# Reading a Binder Interface, One Trial at a Time

A phenylalanine gives this site its character. It sits in a loop near the start of the target chain, with a tyrosine just before it and two aspartates just after. The target is the anaerobic ribonucleoside-triphosphate reductase-activating protein from Clostridium botulinum, and the binder is a small protein of 89 residues, built largely of strands. All structures here are computed, and each outcome is a modelled shift in binding that nobody has measured.

Target sequence: MSKYMNIAYFDDANANGYSITIFLSGCSHKCEGCHNPSTWSSDNGKDFDNNIKNKIFNHLRKNIKHYDAIVFSGGDPLNEVNIKDVLNFSEMIKNEFKNIKIWIYTGYDLDYVKQNYNSILNYVDYIKCGTYNERLKTNNNIQYGIKLATSNQRIYKKGIDY

Starting binder sequence: VDVDDDYEVDIRLYRDGDRVVALLRLRSPDGRIIYVRAAKRIDSDSIRFRAEQVRVREISDNRLRVFVLVFDEDGDPILVTRDVDLDDQ

Predicted complex (target, then binder):
């Protein structure tokens, strides 16, 4: 069972347009200089259960014309403890909401995702890859309107990069 | 309440029948005062509400779209919206 630290509704910072942003717990990367080490433990947070999933769906249904995206972020959405729930929820979103884009922020490289989690790439429209690296900190890495913290990070787009 | 950097807001929230109503007094950066009444149908029995954020989007020279993100007593999010024609102010 995945856990989440927070749900940001009507978020304008993590996708193109307005999103519901789900900050999941659990991260195996343990980056030096990490700003939120509490997300490393998969035991922190609230259960990402059917109750919160239904709340997200109901809110999105009622407000669909104002939303553009669902974002998975926080720890690593593709962590072993999260991947099954992320895949299932992504499928549910795509089945009901044809115009909602899915964004995933992961520390894994795209090649690793293709090799180990290829099925998620059927649903994700934008995927940020690369870990936070304090030595590569920059203010100049802007892709798809998103400022990325370190120069090793890249956003890949479905239909272009995979 | 999280508000766009350029605006100041006074807001009252209340239940009116099956709707939550947001009454806003907005002050724009150039000092203009804008009164907004926005409402959204709700399914819950909540009578208390908390405003989390107010966003203002200029959709044309004389029209604004106002968004109010509200939580009810159960923590359920409600997005209340209203388009405002500045010529009617």
């Amino acid at each position: 069972m995945s856990k989440y630290m927070n749900i940001a509704y009507f978020d304008d910072a993590n996708a193109n347009g307005y999103s519901i942003t789900i900050f999941l717990s659990g991260c195996s990367h343990k980056c030096e200089g990490c700003h939120n080490p509490s997300t490393w433990s998969s035991d922190n947070g609230k259960d990402f259960d059917n109750n919160i999933k239904n709340k997200i769906f109901n809110h999105l249904r009622k407000n669909i014309k104002h939303y553009d995206a669902i974002v998975f972020s926080g720890g690593d959405p593709l962590n072993e403890v999260n991947i099954k729930d992320v895949l299932n929820f992504s499928e549910m979103i795509k089945n009901e909401f044809k115009n909602i884009k899915i964004w995933i922020y992961t520390g894994y490289d795209l090649d690793y995702v293709k090799q180990n989690y290829n099925s998620i790439l059927n649903y994700v429209d934008y995927i940020k890859c690369g870990t936070y690296n304090e030595r590569l900190k920059t203010n100049n890495n802007i892709q798809y309107g998103i400022k990325l913290a370190t120069s090793n990070q890249r956003i890949y787009k479905k239909g272009i990069d995979y | 309440v999280d508000v766009d950097d350029d605006y100041e807001v006074d807001i009252r929230l209340y239940r009116d029948g099956d709707r939550v109503v947001a009454l806003l007094r907005l002050r724009s950066p150039d000092g203009r005062i804008i009164y907004v009444r926005a409402a959204k149908r709700i399914d819950s029995d909540s009578i208390r509400f908390r405003a989390e954020q107010v966003r203002v989007r200029e959709i044309s020279d004389n029209r604004l779209r106002v968004f109010v993100l509200v939580f009810d007593e159960d923590g359920d999010p409600i997005l209340v919206t209203r388009d405002v024609d500045l010529d009617d102010q």

The loop holds the target's Tyr9, Phe10, Asp11 and Asp12. Beside it lie helix residues Lys55, His59, Lys62, Asn63 and His66. The starting binder meets Phe10 with Arg55, Phe67 and Leu79, and Tyr9 with Leu69, Phe71 and Pro77. Around these, binder Asp43 and Asp76 form salt bridges with the target's Lys62 and Lys55, and Arg55 forms one with Asp12.

Each trial makes two changes to the reference, which is the best design so far. Try to answer each question before reading on.

## Trial 1

Identify the impact of Gly75→Asp with Thr81→Val on the binding strength of this binder.

Prediction: Binding strength is expected to increase, and the changed design becomes the reference. Both positions are in strand 6. Thr81 already lies against the target's His66, and Val81 keeps that contact with a fully nonpolar side chain. Gly75 has no steady contact, while Asp75 comes lightly against Lys55, where its negative charge probably suits the lysine. The two changes arrive together, so the gain cannot be divided between them.

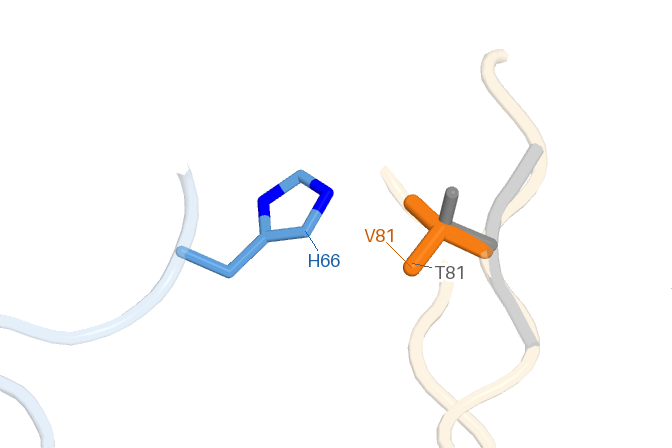
Thr81→Val in close-up, with the old side chain in gray, the new one in orange and the target's His66 in blue. In every panel, a dashed line is a polar contact in that particular model; some don't hold up in repeat predictions, and the text doesn't count them.

## Trial 2

Can Phe71→Ile with Asp74→Lys be regarded as beneficial for engagement of the target?

Prediction: No, it is expected to be inconsequential, and the reference stays. Phe71, in strand 5, rests on the target's Tyr9; Ile71 has no steady contact. Asp74, in the neighbouring loop, gives a backbone hydrogen bond to Lys55, and Lys74 keeps only a faint touch there. Like charges at Lys74 and Lys55 are unlikely to help. The contacts lost suggest a cost, yet none is predicted overall, and they do not explain why.

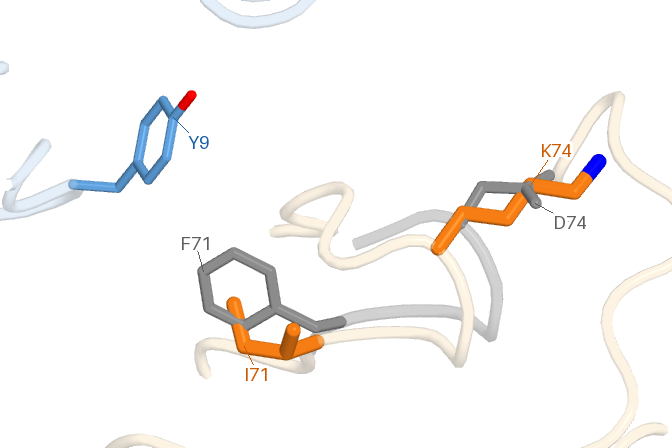
Phe71→Ile and Asp74→Lys in close-up, with the target's Tyr9.

## Trial 3

Is binding lost with Phe67→Lys and Leu79→Phe?

Prediction: Yes, binding is expected to decline, by a large margin, and the reference stands. In the reference, Phe67 (strand 5) covers the target's Phe10 and His66, while Leu79 (strand 6) covers Phe10, Asn63 and His66. The model finds no trustworthy placement for the changed binder, so its new contacts cannot be read. A charged lysine probably fits poorly beside Phe10, but the share owed to Phe79 stays open.

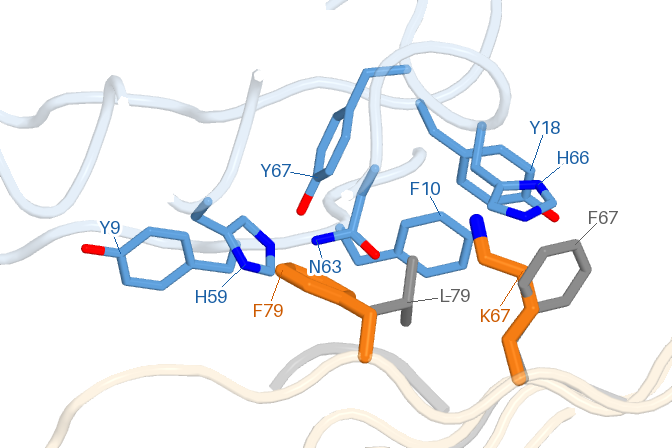
Phe67→Lys and Leu79→Phe laid onto the earlier design's pose, near the target's Phe10, Asn63 and His66.

## Trial 4

Does Phe67→Met with Leu69→Ala disrupt the binder's association with the target?

Prediction: Yes, association is expected to be disrupted, again severely, so the reference is kept. Both residues are in strand 5: Phe67 lies on the target's Phe10 and His66, and Leu69 on Tyr9. No reliable pose emerges for the pair. Both replacements are nonpolar, so polarity is not the issue; the likelier loss is the aromatic ring at 67, the bulk at 69, or both.

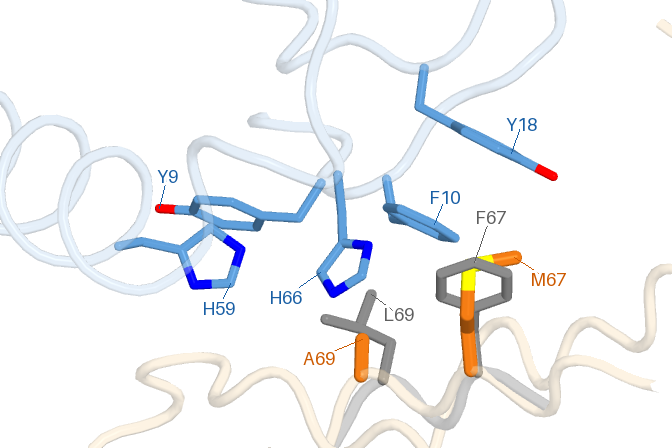
Phe67→Met and Leu69→Ala laid onto the earlier design's pose, near the target's Tyr9, Phe10 and His66.

## Trial 5

Identify the impact of Gln53→Phe with Val81→Ser on the binding strength of this binder.

Prediction: Binding strength is expected to decrease greatly, and the reference is unchanged. Gln53, in strand 4, uses its side chain to hydrogen-bond with the backbone of the target's Tyr9. Phe53 gives that up and lies against Phe10 instead. Val81 rests on His66, whereas the smaller, polar Ser81 only grazes it. Losing a polar link and a nonpolar contact together plausibly hurts, though the trial cannot say which matters more.

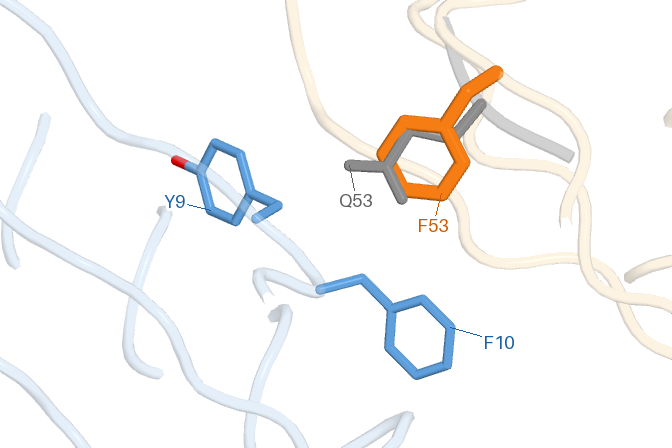
Gln53→Phe in close-up, with the target's Tyr9 and Phe10.

## Trial 6

Can Lys40→His with Gln53→Thr be regarded as beneficial for engagement of the target?

Prediction: No, it is expected to be inconsequential, and the reference remains. Lys40, in strand 3, hydrogen-bonds to the target's Asn63, and Gln53 to the backbone of Tyr9. Neither His40 nor Thr53 makes a steady contact. Two hydrogen bonds disappear without a clear predicted penalty, so neither seems essential here, perhaps because each sits among many other contacts.

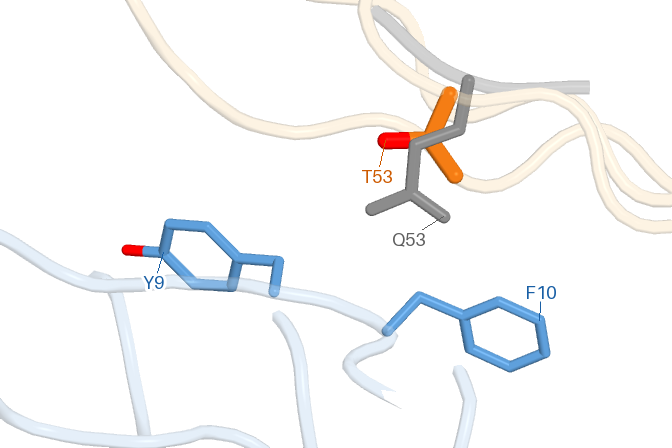
Gln53→Thr in close-up, with the target's Tyr9 and Phe10.

## Trial 7

Is binding lost with Arg65→Asn and Leu79→Met?

Prediction: Yes, binding is expected to decline sharply, and the reference holds. Arg65, in strand 5, has no steady target contact to lose. Leu79 does: it covers the target's Phe10, Asn63 and His66. The changed binder has no dependable pose. Suspicion falls on position 79, where even nonpolar methionine may not fill the space as leucine does, but Asn65 came along and is not cleared.

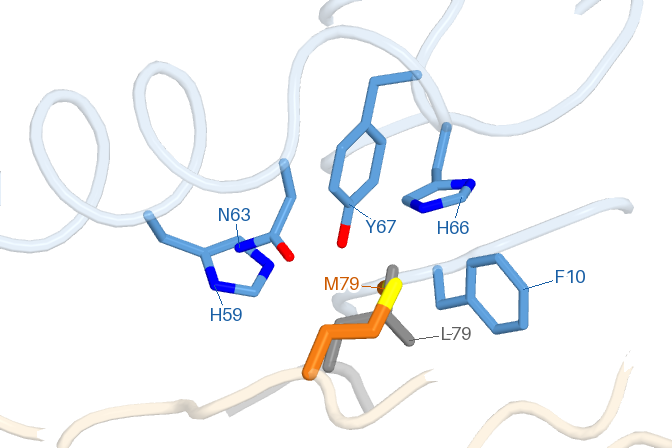
Leu79→Met in close-up, with the target's Phe10, Asn63 and His66.

## Trial 8

Does Leu69→Pro with Leu79→His disrupt the binder's association with the target?

Prediction: Yes, association is expected to be heavily disrupted, and the reference stays in place. Leu69 lies on the target's Tyr9, and Leu79 on Phe10, Asn63 and His66. The model cannot place the changed binder with confidence. Proline tends to break up strands, and histidine is more polar than leucine, so either change could plausibly do harm.

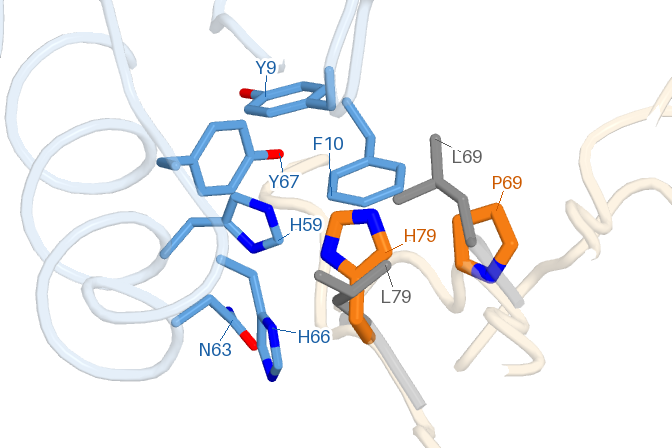
Leu69→Pro and Leu79→His laid onto the earlier design's pose, near the target's Tyr9, Phe10 and His66.

## Trial 9

Identify the impact of Lys40→Asp with Phe67→Met on the binding strength of this binder.

Prediction: Binding strength is expected to decrease by a wide margin, so the reference is retained. Here the pose is readable. Asp40 trades the hydrogen bond with the target's Asn63 for a salt bridge with Lys62, a sensible pairing of opposite charges. Met67 still touches Phe10 but no longer reaches His66. The binder's Arg57 even gains links to Asp12 and Tyr18. New polar contacts evidently do not rescue this design, and the smaller contact at 67 is a possible reason.

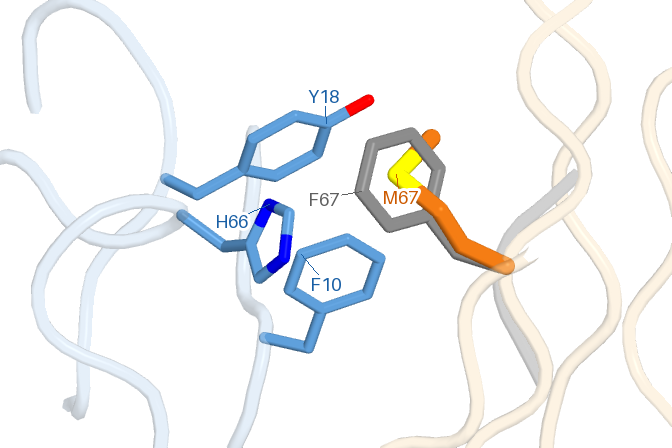
Phe67→Met in close-up, with the target's Phe10, Tyr18 and His66.

## Trial 10

Can Asp74→Gly with Leu79→Lys be regarded as beneficial for engagement of the target?

Prediction: No, it is expected to be strongly detrimental, and the reference is not replaced. Asp74 gives a backbone hydrogen bond to the target's Lys55, and Leu79 covers Phe10, Asn63 and His66. No firm pose is found afterwards. Lysine puts a charge where leucine offers a nonpolar surface to Phe10, which is a likely problem, though Gly74 may contribute.

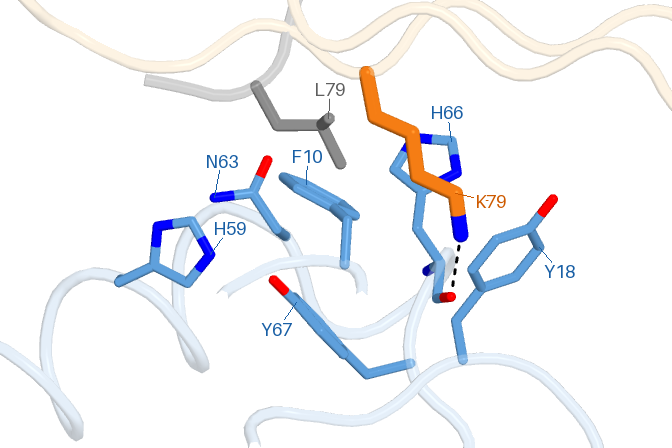
Leu79→Lys in close-up, with the target's Phe10, Asn63 and His66.

## Trial 11

Is binding lost with Gln53→Ala and Leu79→Phe?

Prediction: Yes, a large decline in binding is expected, and the reference carries on. Gln53 hydrogen-bonds to the backbone of the target's Tyr9, which alanine's side chain cannot do. Leu79 covers Phe10, Asn63 and His66, and the bulkier Phe79 may not fit the same space. The pose is too uncertain to show where either new side chain goes, and the two effects stay tangled.

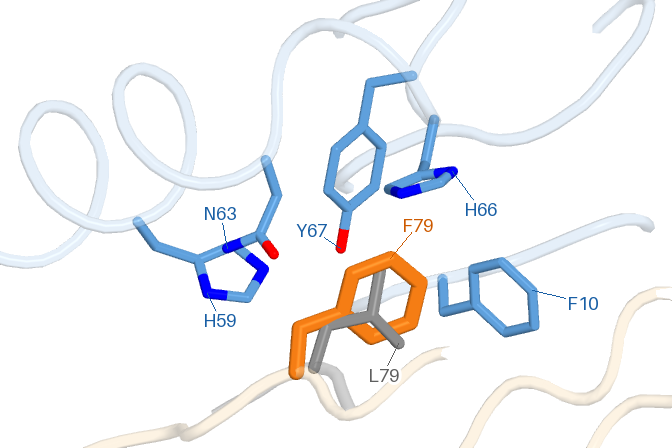
Leu79→Phe in close-up, with the target's Phe10, Asn63 and His66.

## Trial 12

Does Asp76→Glu with Leu79→Pro disrupt the binder's association with the target?

Prediction: Yes, association is expected to be badly disrupted, and the reference is untouched. Both positions are in strand 6. Asp76 forms a salt bridge with the target's Lys55, and Glu76 keeps the charge on a longer side chain. Leu79 gives way to proline, a poor fit for most strands and the likelier source of trouble. With no trustworthy pose, that remains an inference.

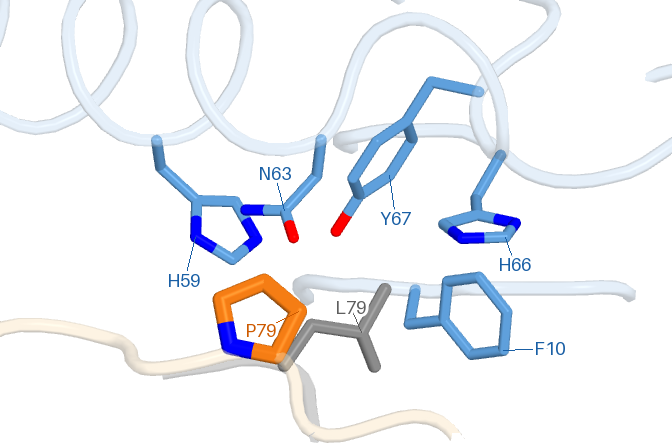
Leu79→Pro laid onto the earlier design's pose, near the target's Phe10, Asn63 and His66.

## Trial 13

Identify the impact of Ser28→Thr with Gln53→Lys on the binding strength of this binder.

Prediction: Binding strength is expected to increase, and this design becomes the new reference. Position 28, in strand 2, has no steady target contact before or after. At 53, the side chain goes from hydrogen-bonding with the backbone of the target's Tyr9 to doing so with both Tyr9 and Phe10. Lysine's positive charge may also suit a loop that carries two aspartates. Meanwhile the binder's Arg55 loses a hydrogen bond to Phe10's backbone, and Thr28 may share the credit.

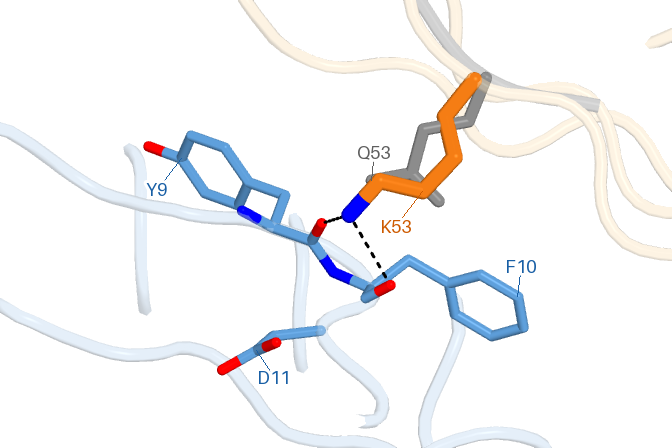
Gln53→Lys in close-up, with the target's Tyr9, Phe10 and Asp11.

## Trial 14

Can Leu13→Thr with Lys40→Ala be regarded as beneficial for engagement of the target?

Prediction: No, it is expected to be inconsequential, and the reference stays as it is. Position 13, in strand 1, makes no steady contact with either residue. Lys40 loses its hydrogen bond to the target's Asn63, since alanine has no polar group to replace it. The bond again seems to add little to the predicted binding.

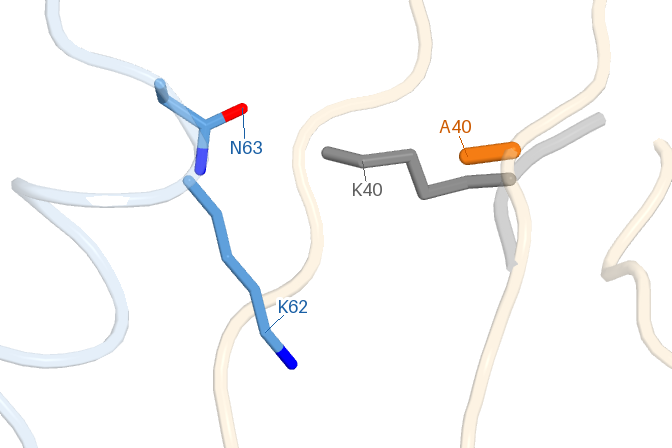
Lys40→Ala in close-up, with the target's Lys62 and Asn63.

## Trial 15

Is binding lost with Leu69→Gly and Ile78→Val?

Prediction: Yes, binding is expected to decline, plainly though not drastically, and the reference is kept. Leu69 lies on the target's Tyr9, and glycine has no side chain to do so. Val78, like Ile78, makes only light contact with His59. Nearby, the binder's Arg55 and Phe67 lose their hold on Phe10, while Lys53 gains a salt bridge with Asp12. The missing bulk at 69 is the likelier cause.

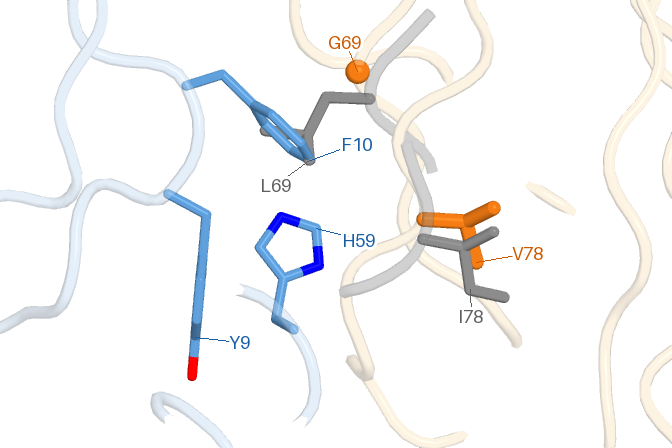
Leu69→Gly and Ile78→Val in close-up, with the target's Tyr9, Phe10 and His59.

## Trial 16

Does Lys53→Gln with Asp74→Asn disrupt the binder's association with the target?

Prediction: No, association is expected to be unaffected, and the reference does not move. Gln53 keeps a hydrogen bond to the backbone of the target's Phe10 but loses the one to Tyr9. Asn74 gives up the backbone hydrogen bond to Lys55 for a slight touch. Glutamine can still make a polar link to the loop, which may be why little changes. Lysine's advantage at 53 therefore remains unproven.

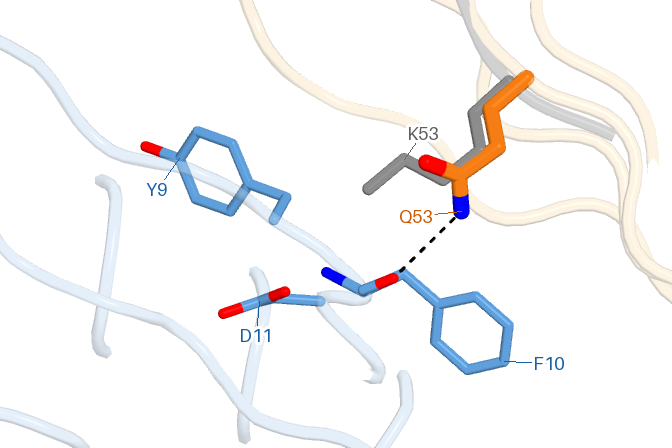
Lys53→Gln in close-up, with the target's Tyr9, Phe10 and Asp11.

## Trial 17

Identify the impact of Asp76→Thr with Pro77→Glu on the binding strength of this binder.

Prediction: Binding strength is expected to decrease greatly, and the reference remains. Asp76 forms a salt bridge with the target's Lys55, which uncharged threonine cannot. Pro77 lies against Tyr9 and His59 and gives His59 a backbone hydrogen bond; glutamate puts a charge in place of that nonpolar surface. Both losses are plausible causes, but no confident placement is available to separate them.

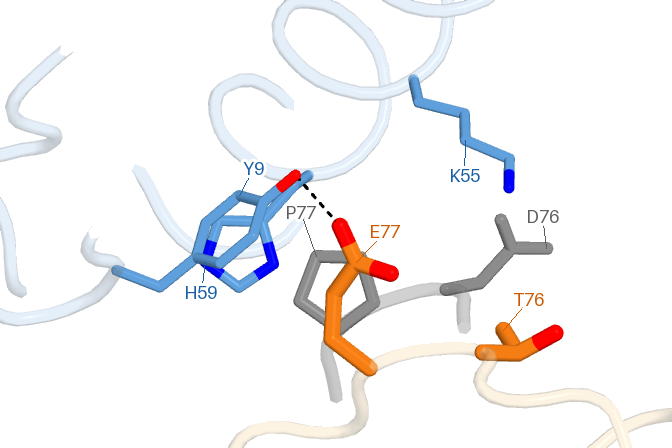
Asp76→Thr and Pro77→Glu in close-up, with the target's Tyr9, Lys55 and His59.

## Trial 18

Can Lys40→Tyr with Arg65→Lys be regarded as beneficial for engagement of the target?

Prediction: No, it is expected to be inconsequential, and the reference is kept. Tyr40 only brushes the target's Lys62 and Asn63, where Lys40 has a hydrogen bond to Asn63. Arg65 touches His66 lightly, and Lys65 has no steady contact. Little is at stake at either position, which fits the flat result.

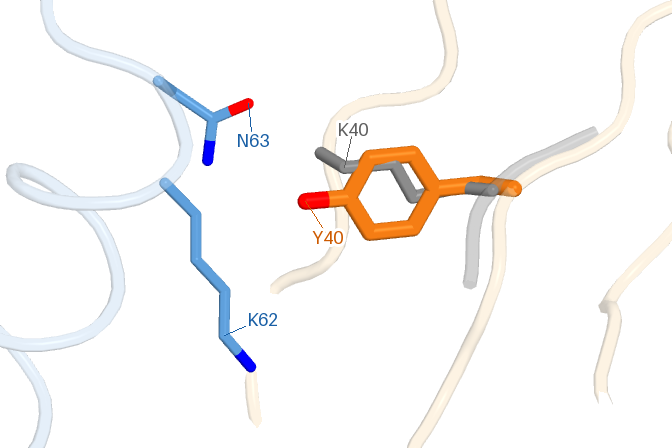
Lys40→Tyr in close-up, with the target's Lys62 and Asn63.

## The final design

The best design overall is the one from Trial 13. It carries Ser28→Thr, Gln53→Lys, Gly75→Asp and Thr81→Val, and is predicted to bind far better than the starting binder.

Final binder sequence: VDVDDDYEVDIRLYRDGDRVVALLRLRTPDGRIIYVRAAKRIDSDSIRFRAEKVRVREISDNRLRVFVLVFDEDDDPILVVRDVDLDDQ

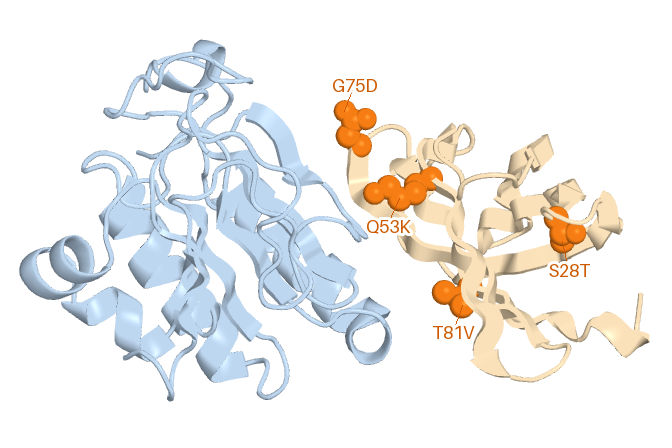
The whole final complex, with the target in pale blue, the binder in pale orange and the side chains that differ from the start as orange spheres.

## What this target wants from a binder

The predictions favor a nonpolar centre built around the target's Tyr9, Phe10 and His66. Leucine at binder position 79 looks most important: phenylalanine, methionine, histidine, lysine and proline all appear in designs predicted to be far worse, though always with a second change. Phenylalanine at 67 and leucine at 69 follow the same pattern, and neither is ever tested alone. Keep 67 aromatic, and keep 69 bulky and nonpolar.

At the edges, keep Asp76 to pair with the target's Lys55 and Pro77 to cover Tyr9 and His59; changes there fare badly, but never singly. At 81, valine against His66 appears in the improved design and serine in a poor one, again with partners. At 53, a side chain that can hydrogen-bond to the loop's backbone is a reasonable choice. Lysine, glutamine and even threonine are tolerated, while phenylalanine and alanine appear only in poor designs.

Some positions leave room. Position 40 accepts histidine, alanine or tyrosine with little predicted effect, although aspartate appears in a poor design. Phe71 and Asp74 can also change without clear cost in some pairings. Arg55 and Asp43 are never changed, so their salt bridges with Asp12 and Lys62 are sensible to keep but untested. Above all, avoid placing charge, proline or a poorly sized side chain against Phe10, and do not expect a new salt bridge at the rim to make up for a weakened centre.